# Substitutions in a minibinder against thioredoxin

Target, thioredoxin: MTKYIKDINDTSFDKDVLKSKLPVLVDFWAGWCVPCKTVSIILDEISKKYINKIKIVKINVDLNKIVPEKFNIRGIPTLILFKNGKNIAQKVGSLTKNELISFIDNNI

Starting binder: SAADDEALARELLAMTREVRRKYGIPERNMLRFIRRYVRRARENGLTRDQVRQHFAELVEENGEQLAQLRHDLQ

Co-folded model of the target and the binder:
Amino acid sequence: MTKYIKDINDTSFDKDVLKSKLPVLVDFWAGWCVPCKTVSIILDEISKKYINKIKIVKINVDLNKIVPEKFNIRGIPTLILFKNGKNIAQKVGSLTKNELISFIDNNI
Amino acid sequence: SAADDEALARELLAMTREVRRKYGIPERNMLRFIRRYVRRARENGLTRDQVRQHFAELVEENGEQLAQLRHDLQ
């Protein structure tokens, strides 16, 4: 686990995501989800690149029911980019490292 | 089968003894979580060996998050 990616929960979501001064990339995942593991590895690899540009956080959908329901998470992995408390971009499914970089860069 | 899934759930429960003790997680709450976890994993095509491996990794890498199970989940 990288030191640049924080695991959050339903009770910390408002503070860590919605009220963040930086854009926040949220990774919705579960332990049984094989492609979620691939995304997690890619996030670890790129996290240093985005220090002070975005926050990267992860939320487990089996341990947290409120936030995933609120944002209609119907498949995982799902990445949502939040800016100023708003969902400004979303991607469902696995993606390559370059696709993840493009997803972030095109929306910040 | 349901019986096979229950046996697997009990096996996974044994993996959680230390984390349950550390964070005060009731066995009932952990078992309920594990039963749901096994069901979701099997619905998504994981073999029994994959379920064991991925659950063990969850406990090892994300054990602190399991402290949320001190209370019932929705």

Every structure and binding outcome here comes from computation, not experiment.

## Leucine 46 to valine, leucine 66 to tyrosine

Binder Leu46, in a loop, touches target Trp32 and Val34; Leu66, in helix 3, touches target Leu63. How would this variant fare against the starting design, our incumbent?

Prediction: Likely far worse. Val46 only grazes its partners, Tyr66 still meets Leu63, and binder Asn62 leaves target Trp29. Valine may be too short, though either substitution could be responsible.

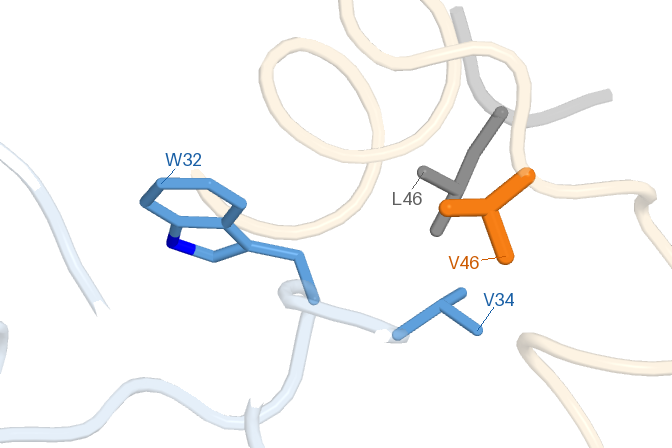
Leucine 46 (gray) to valine (orange), beside target Trp32 and Val34 (blue). The close-ups each come from a single predicted structure, whose polar contacts are dashed; the text follows the consensus of the predictions, so the two can differ.

## Glutamine 65 to alanine

Binder Gln65, in helix 3, hydrogen-bonds to target Asp7. Does alanine leave predicted affinity intact?

Prediction: No, affinity drops. Ala65 merely brushes target Asp7 and Leu63. Losing the hydrogen bond probably outweighs a new one between binder Gln68 and target Asn64.

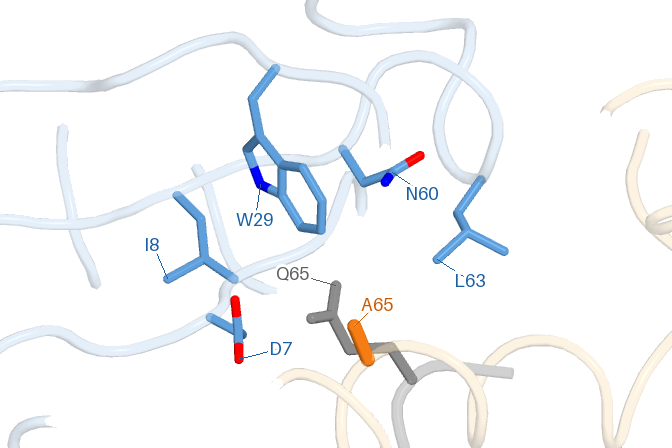
Glutamine 65 to alanine, near target Asp7 and Leu63.

## Alanine 41 to valine

Binder Ala41, in helix 2, rests against target Trp32. Can the valine variant out-bind the incumbent?

Prediction: No, it falls far short. No reliable binding arrangement emerges, perhaps because a branched side chain cannot fit beside Trp32.

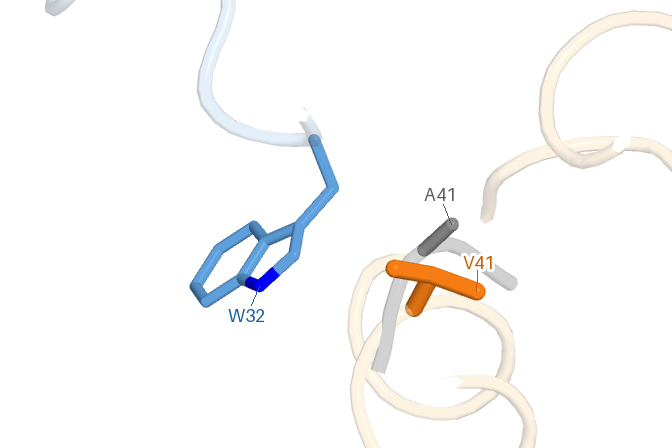
Alanine 41 to valine, beside target Trp32.

## Glutamine 68 to proline, leucine 73 to glutamine

Binder Gln68, in helix 3, grazes target Asn9, Leu63 and Asn64; loop residue Leu73 touches target Leu63. Keep or toss this pair?

Prediction: Toss; binding worsens greatly. Neither new residue holds a contact, and binder Leu58 leaves target Trp29. Proline may disrupt the helix, while glutamine sacrifices a hydrophobic contact.

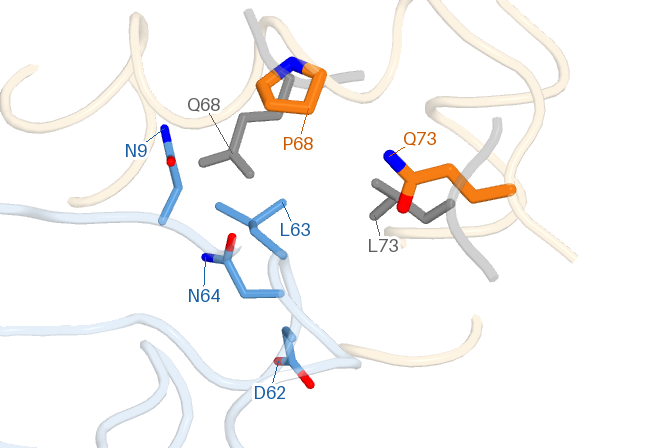
Glutamine 68 to proline and leucine 73 to glutamine, near target Asn9, Leu63 and Asn64.

## Tyrosine 37 to histidine

Binder Tyr37, in helix 2, lies against target Gly31 and Trp32, hydrogen-bonding to the Gly31 backbone. Is the histidine variant stronger or weaker?

Prediction: Stronger, and it becomes the incumbent. His37 keeps the packing without the hydrogen bond, so the contacts do not explain the gain.

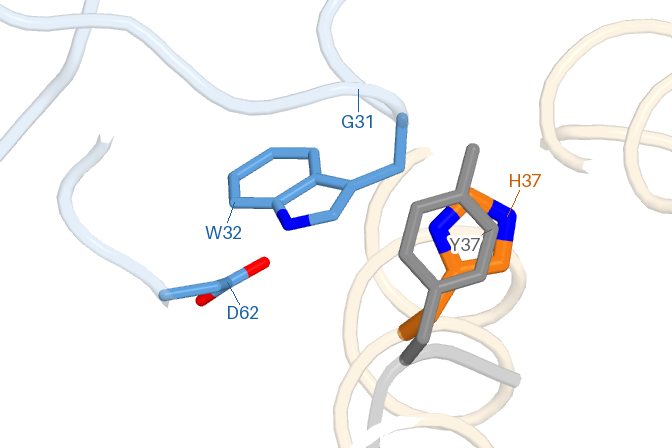
Tyrosine 37 to histidine, beside target Gly31 and Trp32.

## Phenylalanine 33 to methionine

Binder Phe33, in helix 2, covers target Asp62 and Leu63. How would the binder fare with methionine there?

Prediction: Likely worse. Met33 only skims Leu63, suggesting that a flexible chain cannot replace the ring's broad surface.

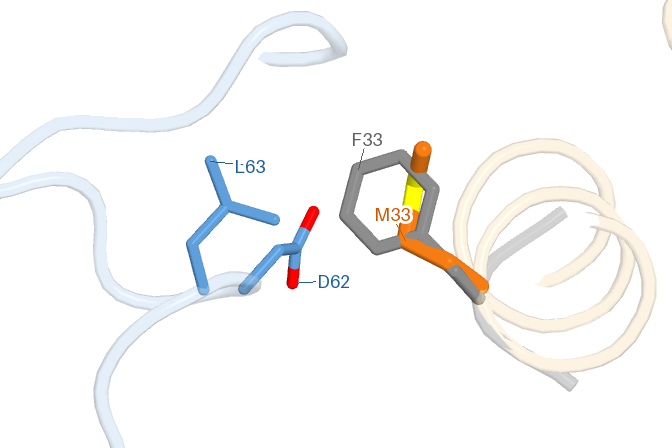
Phenylalanine 33 to methionine, beside target Asp62 and Leu63.

## Asparagine 62 to arginine

Binder Asn62, in helix 3, touches target Trp29. Does arginine preserve predicted affinity?

Prediction: Yes, roughly, and the incumbent stays. Arg62 retains Trp29 and forms a salt bridge with target Asp7, but repulsion from nearby target Lys58 may cancel the benefit.

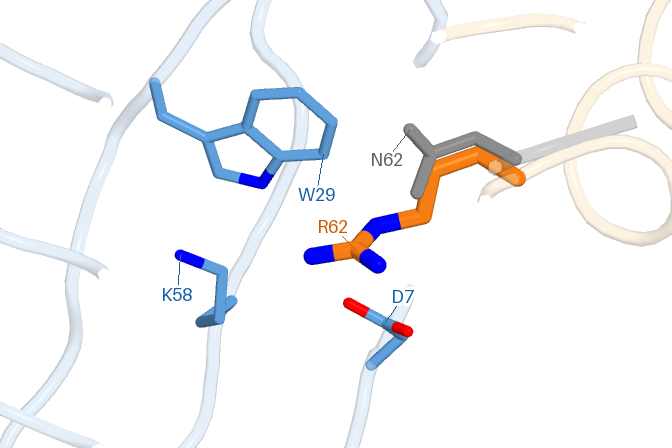
Asparagine 62 to arginine, near target Asp7, Trp29 and Lys58.

## Glutamine 65 to phenylalanine

Binder Gln65 sits against target Asp7 and hydrogen-bonds to it. Can a phenylalanine variant out-bind the incumbent?

Prediction: No, it falls far short, with no dependable placement on the target. A bulky nonpolar ring probably suits the charged aspartate poorly.

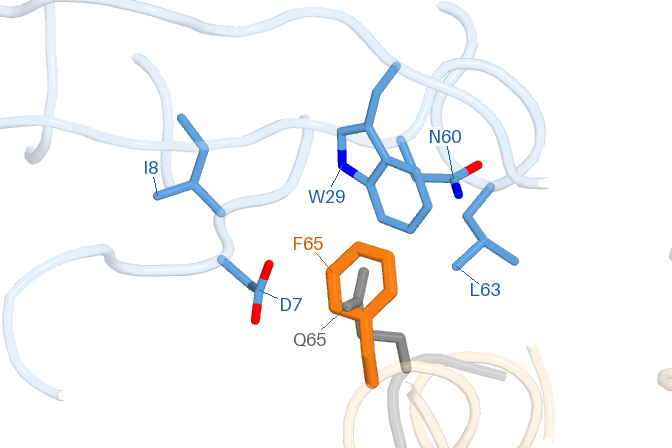
Glutamine 65 to phenylalanine, near target Asp7, Trp29 and Leu63.

## Leucine 69 to glutamine

Binder Leu69, in helix 3, nestles against target Leu63. Glutamine here: keep or toss?

Prediction: Toss; binding worsens sharply. Gln69 scarcely reaches Leu63, binder Leu73 loses it, and binder Gln65 leaves target Asp7. New hydrogen bonds, from Gln65 to target Ile8 and Asn64 and from binder His54 to target Gly31, apparently cannot replace hydrophobic packing.

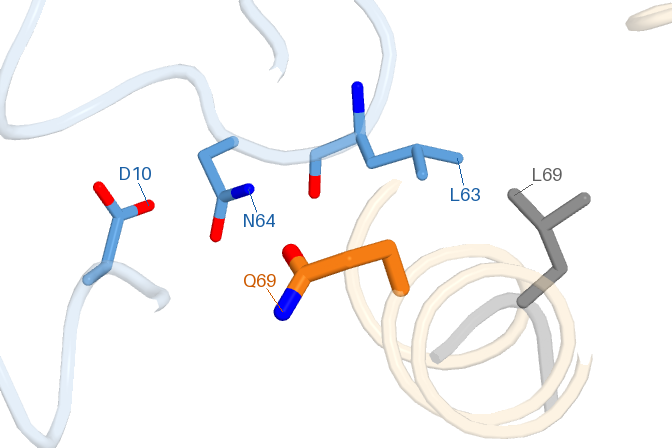
Leucine 69 to glutamine, beside target Leu63 and Asn64.

## Histidine 37 to phenylalanine, histidine 54 to proline

Binder His37 touches target Gly31 and Trp32; His54, in helix 3, touches target Val34 and Lys37. Is this variant stronger or weaker?

Prediction: Neither, so the incumbent stays. Phe37 keeps both contacts, while Pro54 only brushes Gly31. A gain at one position could be masking a loss at the other.

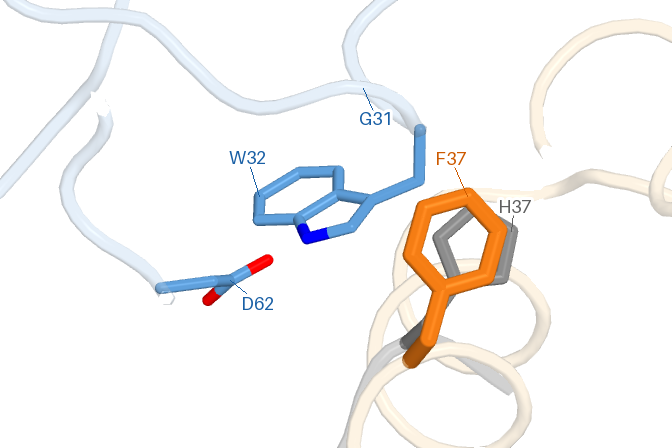
Histidine 37 to phenylalanine, beside target Gly31 and Trp32.

## Glutamine 65 to tryptophan

Binder Gln65 offers its amide to target Asp7. How would tryptophan fare instead?

Prediction: Likely far worse. Trp65 touches target Asp7, Trp29 and Leu63 but lacks the hydrogen bond. Binder Phe33, Asn62 and Leu66 lose packing, suggesting that the large ring displaces them.

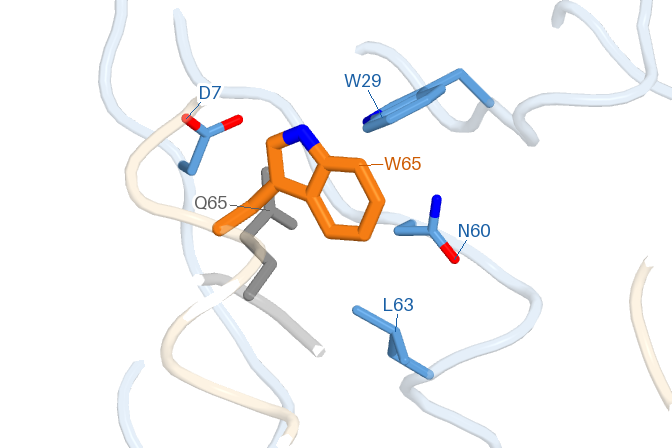
Glutamine 65 to tryptophan, near target Asp7, Trp29 and Leu63.

## Arginine 40 to methionine, alanine 41 to valine

Binder Arg40, in helix 2, lies along target Trp32, which Ala41 now only grazes. Does predicted affinity survive both substitutions?

Prediction: No, it drops steeply, and no convincing complex forms. Val41 did this alone earlier, so methionine's share is unknown.

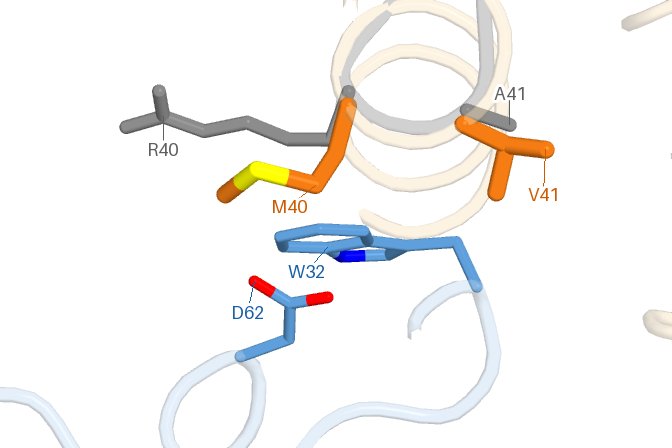
Arginine 40 to methionine and alanine 41 to valine, overlaid on the incumbent's pose near target Trp32 and Asp62.

## Leucine 66 to phenylalanine

Binder Leu66 rests on target Leu63. Can the phenylalanine variant out-bind the incumbent?

Prediction: Yes, and it becomes the incumbent. Phe66 keeps Leu63, while binder Gln68 gains packing on target Asn9 and a hydrogen bond to target Asn64. The larger nonpolar side chain may fill the space better.

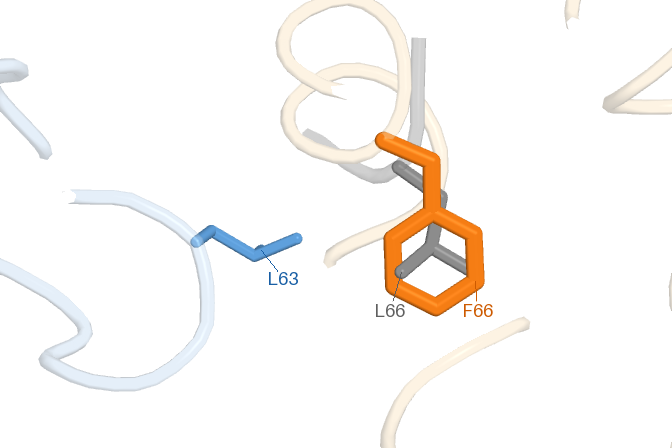
Leucine 66 to phenylalanine, beside target Leu63.

## Histidine 54 to tryptophan, leucine 73 to tryptophan

Binder His54 now touches target Lys37, and binder Leu73 meets target Leu63 and Lys65. Keep or toss the two tryptophans?

Prediction: Toss; binding worsens. Trp54 adds target Val34, but Trp73 finds no lasting partner and binder Leu69 loses Leu63. Binder Gln65 shifts toward target Ile8, Leu63 and Asn64. The cost may lie in this rearrangement around Leu63.

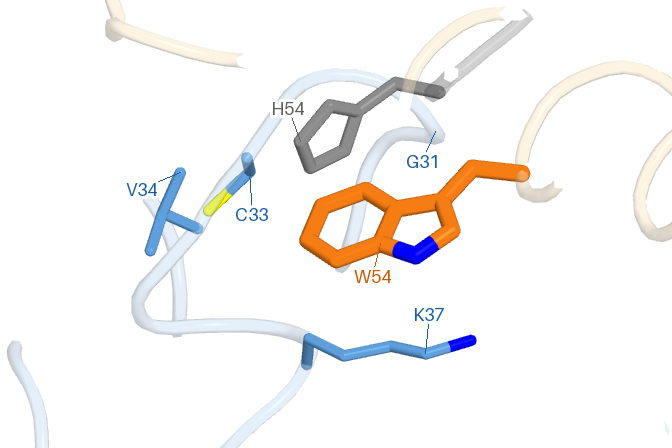
Histidine 54 to tryptophan, beside target Val34 and Lys37.

## Asparagine 62 to isoleucine, glutamine 68 to threonine

Binder Asn62 touches target Trp29, while binder Gln68 engages target Asn9 and Asn64. Is this variant stronger or weaker?

Prediction: Much weaker, with no trustworthy pose. Both new side chains branch near the backbone, which could strain helix 3, but their effects cannot be separated.

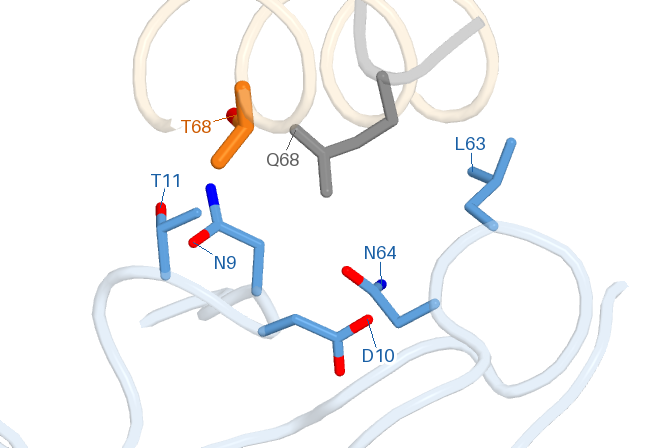
Glutamine 68 to threonine, overlaid on the incumbent's pose near target Asn9 and Asn64.

## Arginine 40 to alanine

Binder Arg40 leans on target Trp32. How would the binder fare with alanine there?

Prediction: Likely far worse. Ala40 still touches Trp32, so the contacts leave the loss unexplained; arginine's length or charge may matter.

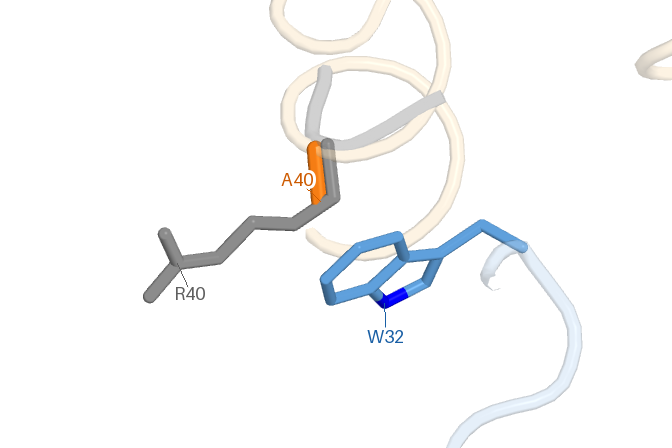
Arginine 40 to alanine, beside target Trp32.

## Lysine 22 to arginine, glutamine 68 to alanine

Binder Lys22, in helix 1, has no regular target partner; binder Gln68 touches target Asn9 and hydrogen-bonds to target Asn64. Do these substitutions leave predicted affinity intact?

Prediction: Yes, roughly, and the incumbent stays. Arg22 remains unengaged, Ala68 only brushes target Leu63, and binder His54 gains target Val34. Gln68's contacts appear dispensable.

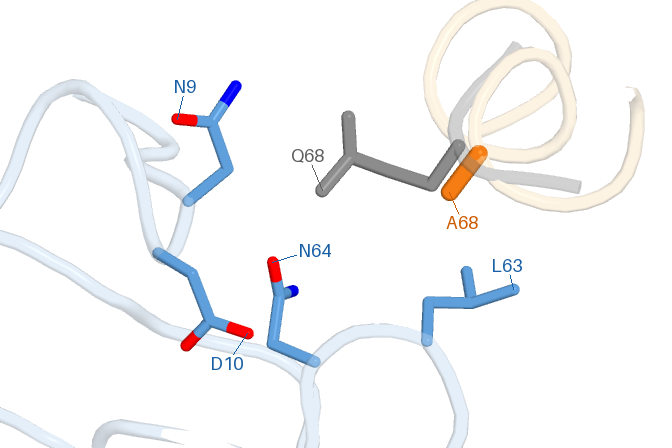
Glutamine 68 to alanine, near target Asn9, Leu63 and Asn64.

## Histidine 37 to tryptophan, histidine 54 to phenylalanine

Binder His37 meets target Gly31 and Trp32, and binder His54 meets target Lys37. Can this variant out-bind the incumbent?

Prediction: Yes, and both substitutions carry forward. The old contacts persist, Trp37 adds target Asp62, and Phe54 adds target Val34. Binder Ala41 regains Trp32, though binder Gln65 loses packing on target Asp7. Larger rings probably cover more surface, but neither can be credited alone.

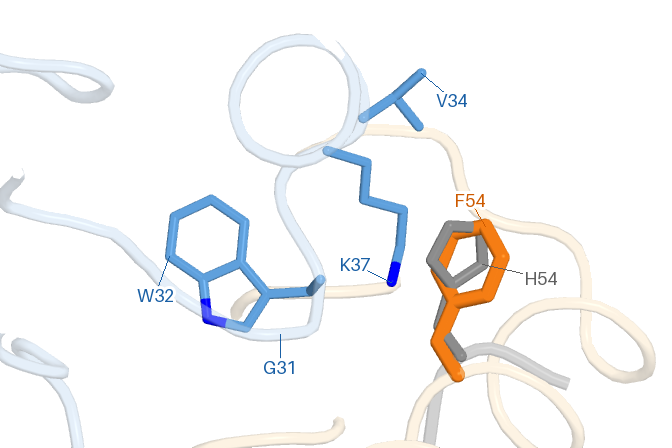
Histidine 54 to phenylalanine, beside target Val34 and Lys37.

## Phenylalanine 54 to aspartate

Binder Phe54 lies across target Val34 and Lys37. Aspartate here: keep or toss?

Prediction: Toss; binding worsens greatly, and the binder finds no reliable position. Although aspartate could in principle pair with lysine, a charge beside nonpolar Val34 is probably costly.

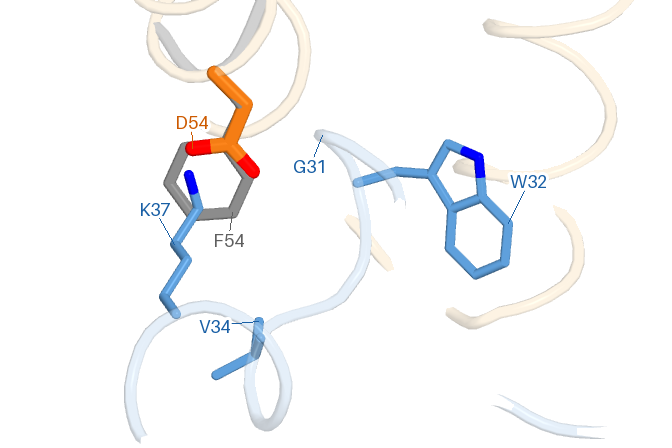
Phenylalanine 54 to aspartate, overlaid on the incumbent's pose near target Val34 and Lys37.

## Which design comes out ahead?

The best design carries tyrosine 37 to tryptophan (by way of histidine), histidine 54 to phenylalanine and leucine 66 to phenylalanine. It is predicted to bind far better than the start, with a confidently modelled interface.

Final binder: SAADDEALARELLAMTREVRRKYGIPERNMLRFIRRWVRRARENGLTRDQVRQFFAELVEENGEQFAQLRHDLQ

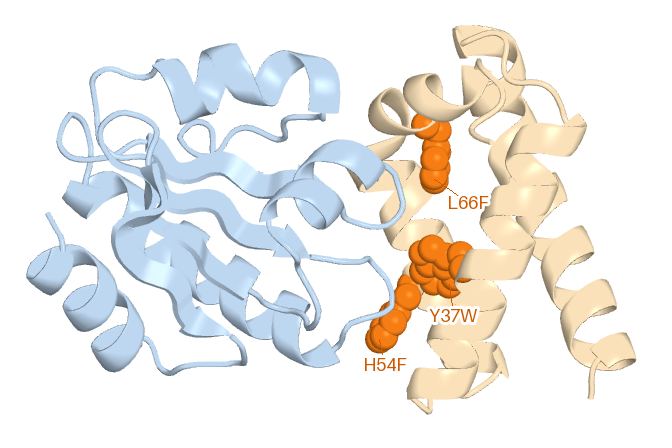
The final complex, with thioredoxin pale blue, the binder pale orange and the substituted side chains as orange spheres.

## What does thioredoxin want from a binder?

Around target Gly31, Trp32 and Val34, the predictions favor aromatic rings at binder positions 37 and 54, best as tryptophan and phenylalanine together. They also favor a small Ala41, probably Leu46, and a long Arg40, which in the final model touches Trp32 and forms a salt bridge with target Asp62.

Around target Leu63, they favor hydrophobic binder residues: Phe33, Phe66 and Leu69. Binder Leu58 and Asn62 cover target Trp29, and binder Glu57 pairs with target Lys37. Glutamine beats every replacement tried at binder position 65, although its contact with target Asp7 is absent from the final model.

The predictions argue against valine at binder position 41, alanine at 40, methionine at 33, aspartate at 54, large rings at 65 and glutamine at 69. Proline at 68 and replacements for Leu73 also look risky, though these appear only in paired substitutions.